# Tuning a minibinder against Regulation of enolase 1

The target is Regulation of enolase 1 from Hyphomicrobiales, possibly a single domain of it: MWLNEPAEWQAADGGLSLVTEKATDFWRTTFYGFVRDSGHAFLHPVLGDFSAIVTVTADYAELYDQAGLMLRIDETHWIKAGIEFTDGLMHFSTVVTRDVSDWSVIPLHDARPDTPVTIRLTRHGDAVRVQFHTGDGRFQMARLCPFPADDAYVGMTACTPERQGLKVRFSGFTVGPPIPRRLHD

The starting binder has 68 residues: SDDDDDGDLSEEEKEERRRKVRQKFLEKLSKPFQAILKDGKKGSEETKKILKKIEKILDEYEEWEEKN

This is the structural model for those sequences.
């Protein structure tokens, strides 16, 4: 199911390509005072615990160009996790929204727009874990946070708050059983 | 509470019933979602039909959830 369906998208063999619309975003209140719920998301229902994974590339170039995963209960409770372009640099960005938004970033100094970024989002009850890697297969933890265990949607998301026309390509989107409930081995 | 909507079901029995209904809705969605990711595209009449089917199933689930 589409949230804010983009004018241009195509899927093939489990991959999804889209072009972002002008001034699209997800944010609630914190720091800026505004609420935005205009970002694009292709969402699949999820129940209970799960892991979702996707690999994404995009031609990031403008402030706040974004692409990644979305976990969404409703317009007031969601997590977006993926790449966000700021200060001329790709960051791994996580926004956790429970009525208001809580934002964290990890700079990716060696990444380029064509660097594939693989994102894994896992729900273990009332906790969500966000991990990523940049092609080496070695997941790093970006965030562990509390989040309601309610029935939700998970899927692929993209935003361009300051422009239009970001070309995004997702591949390998899957939703399945959660990874083991362990942070370290 | 003696105002149990499902007769005299325990809270555990009500939760199990809800889990089974939710699982049925997920099963209904599997093929349409896979069909979109296999060959969907904006502007295709076949894609529009599948998206409408998904939307209808989700609307039915939301109506059920509000009552249960």

The binder's two helices cover a largely nonpolar patch that includes target Met1, Trp9, Phe42, Pro45 and Leu47. Between the helices, a short stretch of binder backbone hydrogen-bonds to the target's edge, from Trp9 to Gly14. All structures and binding effects here are computed, not observed.

Each variant is compared with the parent sequence, the best design so far.

## 1. Q23I and K42Y

With Q23I and K42Y, binding holds steady, per the model. In helix 1, Ile23 only grazes target Leu47, as glutamine did. In the loop, Tyr42 gives up lysine's salt bridge to target Glu5 but keeps the packing and the backbone hydrogen bond to target Trp9, so the charge seems dispensable.

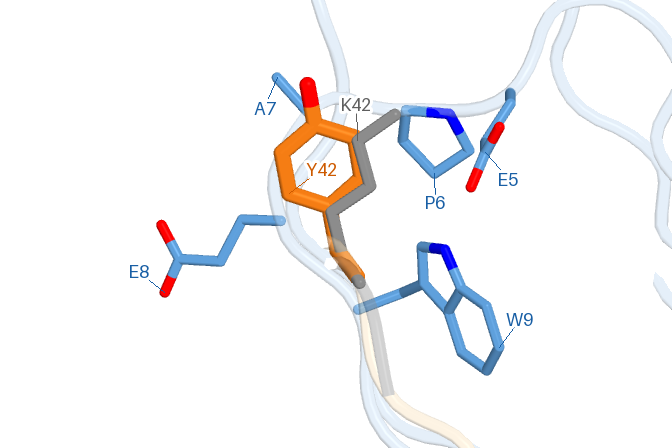
K42Y beside target Glu5, Ala7 and Trp9, with the old side chain gray, the new one orange and target residues blue. These views use one predicted model apiece and draw its polar contacts as dashes; a bond that most other predictions lack is treated as absent in the text.

## 2. L29F, L37D and I54V

For L29F, L37D and I54V, the predicted effect is strongly unfavorable. In the parent, binder Leu29, Leu37 and Ile54 rest on target Pro45, Phe42 and Met1, respectively. The variant has no reliable placement, so we cannot tell whether added bulk, new charge or lost packing is responsible.

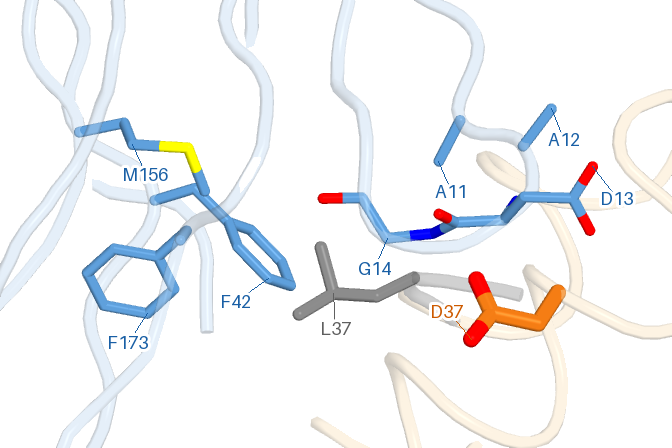
L37D near target Gly14, Phe42 and Met156, with the variant laid onto the earlier design's pose.

## 3. K38A

The K38A mutant is predicted to be affinity-neutral. This residue ends helix 1 and hydrogen-bonds to target Asp13 backbone to backbone, which alanine does too.

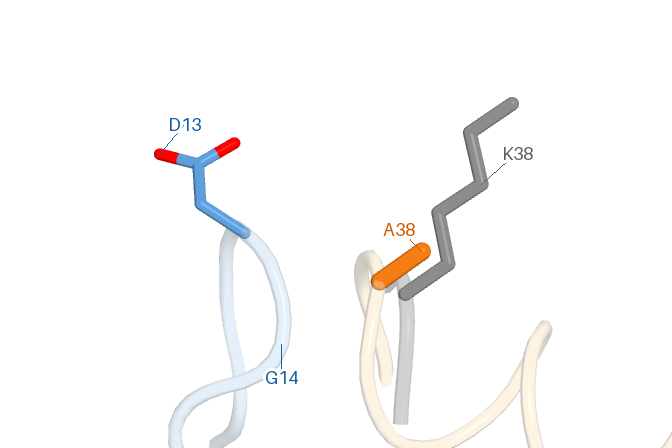
K38A beside target Asp13 and Gly14.

## 4. L37D, K38R and E65W

Given L37D, K38R and E65W, modelled binding stays level. Asp37 loses leucine's packing on target Phe42, and positions 37 and 38 both lose their backbone bonds. Trp65 removes a negative charge near target Asp151, which may compensate. Evidently L37D need not cause the collapse seen in variant 2.

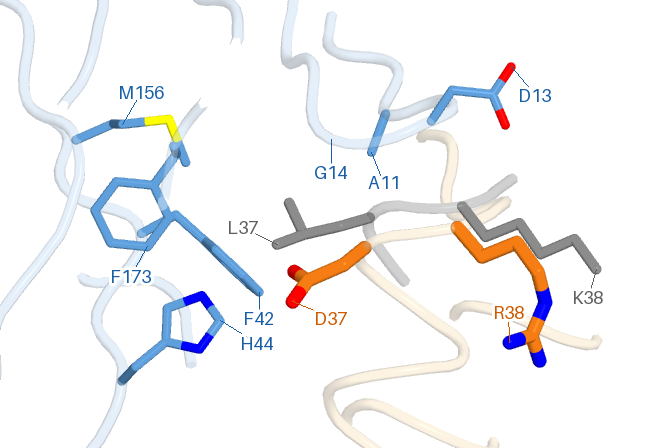
L37D and K38R near target Asp13, Gly14 and Phe42.

## 5. L29Y and G40M

The computed effect of L29Y and G40M is severely unfavorable, and no dependable pose emerges. Tyrosine may be too large for Leu29's place on target Pro45, echoing variant 2. Alternatively, methionine may crowd the short strand where Gly40 pairs with target Ala11.

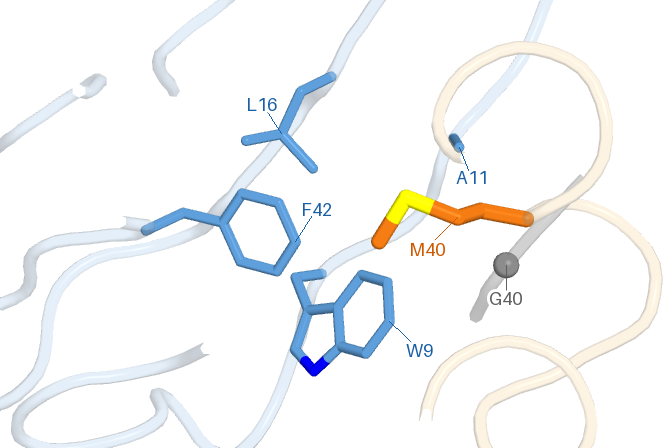
G40M among target Trp9, Ala11, Leu16 and Phe42.

## 6. I36K and L51Y

I36K with L51Y is classed as neutral for predicted affinity. Lys36 packs on target Trp9 and Phe42 as isoleucine did, presumably using its hydrocarbon stem. In helix 2, Tyr51 meets target Met1 where leucine met Trp2. Binder Gln23 gains a hydrogen bond to the target's Asp49 backbone, while binder Arg22 loses its salt bridge to target Asp151.

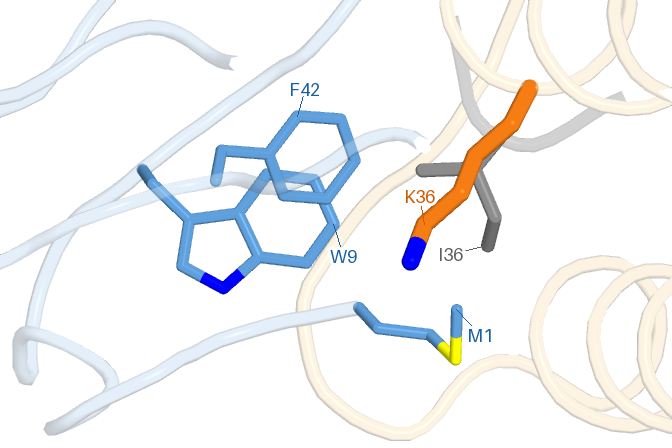
I36K beside target Met1, Trp9 and Phe42.

## 7. I36L and E65D

With I36L and E65D, binding drops, per the model. Leu36 keeps isoleucine's contact with target Phe42 but loses Trp9, and Asp65 still holds a negative charge near target Asp151. Thinner packing is a plausible cause, though this pair cannot establish it.

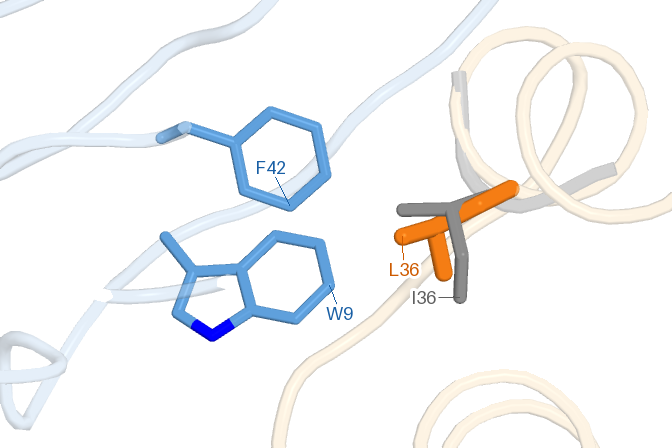
I36L against target Trp9 and Phe42.

## 8. F33L

For F33L, the predicted effect is null. Phe33, in helix 1, spans target Met1 and Phe42 through Pro45. Leucine loses Met1 and Leu43 but keeps Phe42, His44 and Pro45, suggesting that covering the center of this patch is enough.

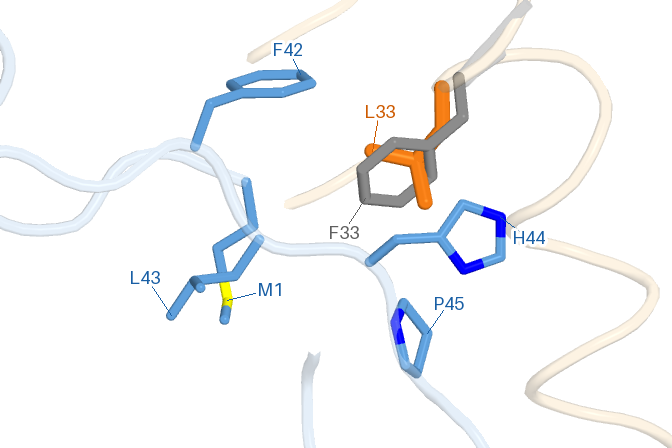
F33L over target Met1, Phe42, His44 and Pro45.

## 9. L37A

The L37A mutant comes out affinity-neutral in the model. Alanine loses both the packing on target Phe42 and the backbone bond to target Gly14. As in variant 4, this parent seems to depend little on Leu37.

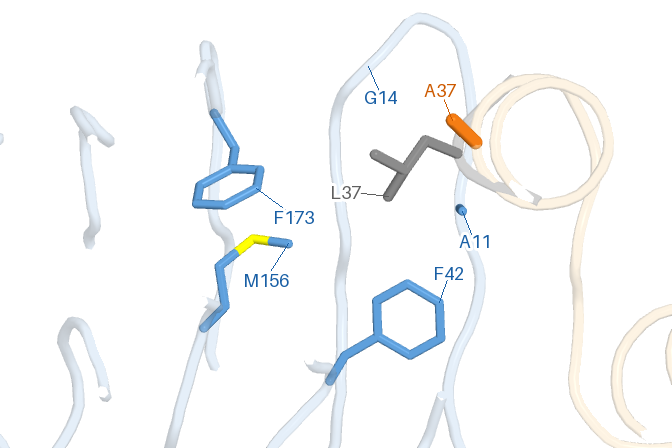
L37A near target Ala11, Gly14 and Phe42.

## 10. I36L

With I36L alone, predicted binding falls, so this mutation could account for variant 7. Yet here leucine still touches both target Trp9 and Phe42. Binder Leu51 loses target Trp2, but that also happens with the neutral F33L. The contacts leave this decline unexplained.

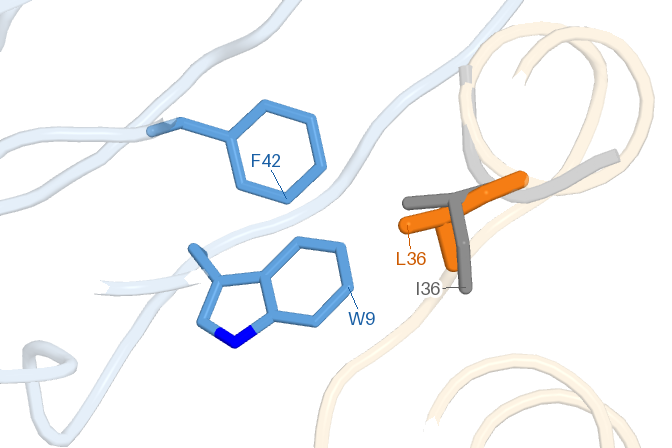
I36L next to target Trp9 and Phe42.

## 11. S30N and L51I

For S30N and L51I, the computed effect is favorable, and both enter the parent sequence. Ser30, in helix 1, had no stable contact, whereas asparagine just reaches target His44 and Val175. Ile51 leaves target Trp2 and brushes Met1, and binder Phe33 gains target Met156.

Binder Arg22 and Gln23 trade contacts as in the neutral variant 6, so that shift alone is unlikely to explain the gain. Neither mutation can be credited separately.

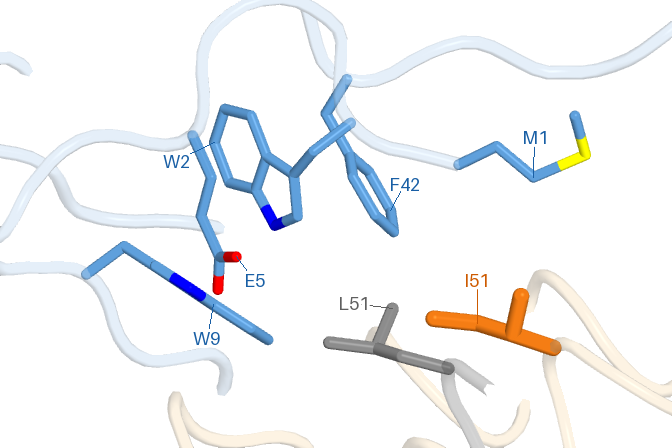
L51I near target Met1, Trp2 and Trp9.

## 12. L29I

The L29I mutant is predicted to be affinity-enhancing and becomes the parent sequence. Leucine packed on target Pro45, and isoleucine adds His44. Binder Asn30 also gains a hydrogen bond to target Thr174. Branching closer to the backbone may seat helix 1 more snugly, without the bulk of the aromatics tried here.

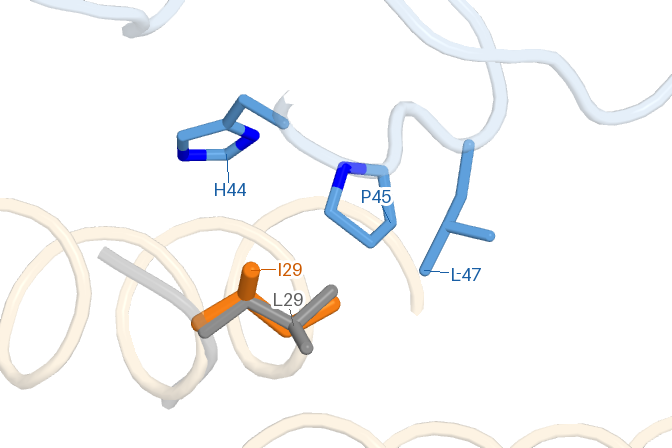
L29I against target His44, Pro45 and Leu47.

## 13. K41L, I54Q and L58A

Given K41L, I54Q and L58A, modelled binding weakens. In the strand, Leu41 packs on target Gln10, which lysine only skimmed. In helix 2, Ile54 and Leu58 both covered target Pro45, but their replacements move to target Met1, with Gln54 hydrogen-bonding to its backbone. Losing that greasy cover over the proline may outweigh the new contacts.

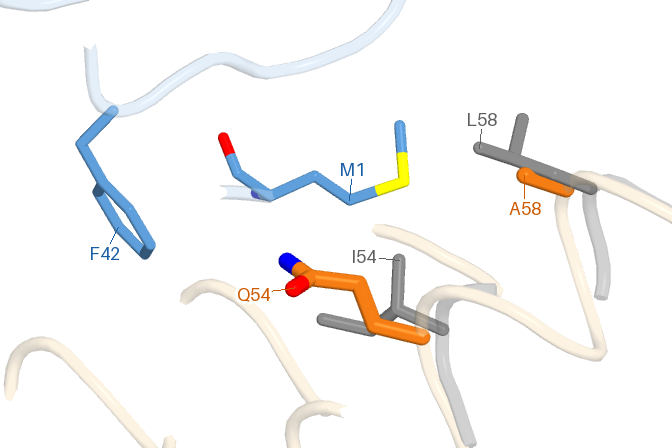
L58A and I54Q near target Met1 and Phe42, with the old binder laid onto the new pose.

## 14. R22L, N30V and D39W

The predicted effect of R22L, N30V and D39W is strongly unfavorable. Leu22 still packs on target Leu47, and Trp39, like aspartate, hardly touches the target. Valine, however, cannot make Asn30's hydrogen bonds to target His44 and Thr174. That loss is the likeliest cause, although binder Gln23 and Leu37 also lose hydrogen bonds.

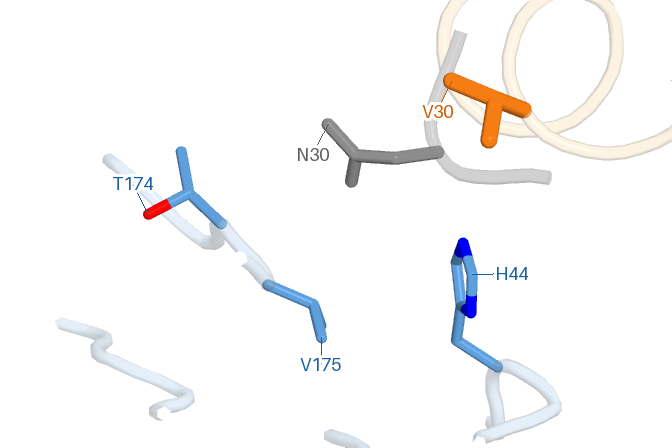
N30V facing target His44, Thr174 and Val175.

## 15. K38A, T47V and N68Q

K38A with T47V and N68Q is classed as enhancing predicted affinity, and all three join the parent sequence. Ala38 keeps its backbone bond to target Asp13, and the last residue makes no lasting contact before or after. In helix 2, Val47 swaps threonine's hydroxyl for a methyl, turning a glancing touch on target Trp9 into packing. That nonpolar match probably helps, though it is not tested alone.

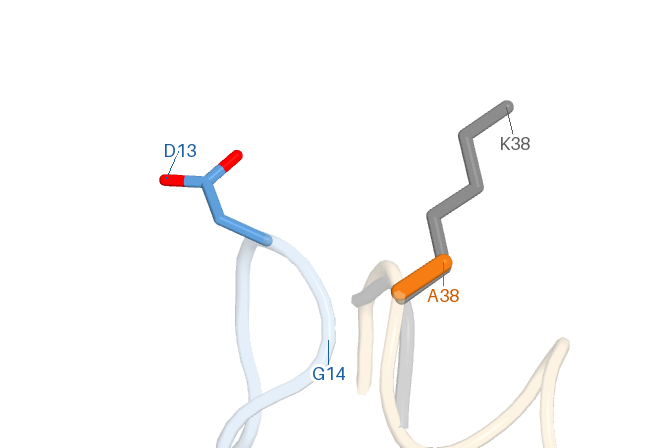
K38A next to target Asp13 and Gly14.

## 16. L26F, N30L and D39E

With L26F, N30L and D39E, binding drops sharply, per the model. Position 26 moves from target Val46 to His44 and Val175, the residues Asn30 engaged, while Glu39 stays peripheral. Leu30 loses asparagine's hydrogen bonds to target His44, Thr174 and the Val175 backbone. As in variant 14, a nonpolar residue 30 accompanies a large loss, though the bulky Phe26 may contribute.

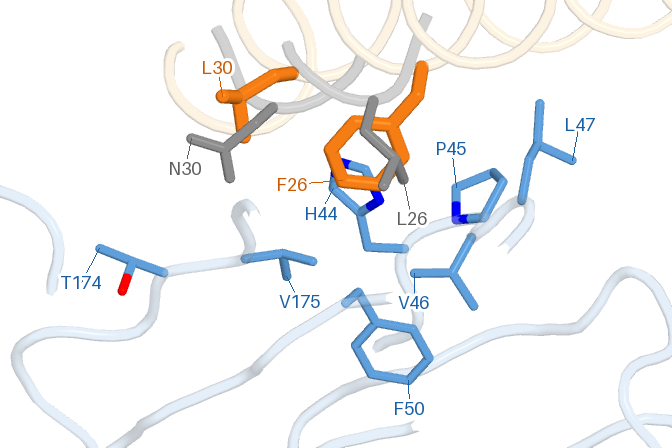
L26F and N30L near target His44, Val46, Thr174 and Val175.

## What this target wants

The best design is variant 15, carrying L29I, S30N, K38A, T47V, L51I and N68Q: SDDDDDGDLSEEEKEERRRKVRQKFLEKINKPFQAILADGKKGSEEVKKIIKKIEKILDEYEEWEEKQ

It is predicted to bind far better than the starting binder, with a confidently modelled interface.

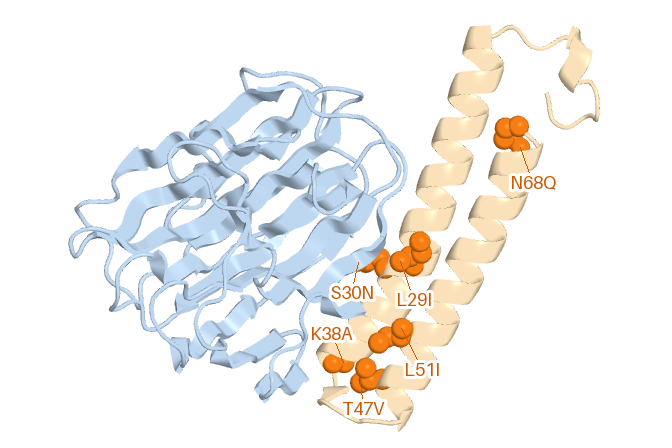
The final complex, with the target pale blue, the binder pale orange and side chains that differ from the start as orange spheres.

The predictions favor nonpolar cover over target Phe42 through Pro45: isoleucine at binder position 29, phenylalanine at 33 (leucine is tolerated in the starting design), and large aliphatic residues at 54 and 58. They also favor isoleucine over leucine at 36, and probably valine at 47 against target Trp9.

Beside that patch, they favor asparagine at binder position 30, hydrogen-bonding to target His44, Thr174 and Val175. Binder residues 37, 38 and 40 pair with the target's edge through their backbones, and the side chains at 37 and 38 appear forgiving.

The changes to avoid are aromatics at 29, nonpolar residues at 30, bulk at 26 or 40, and polar or small residues at 54 and 58. Each appears only alongside other mutations, so these warnings are less certain than the predicted cost of I36L.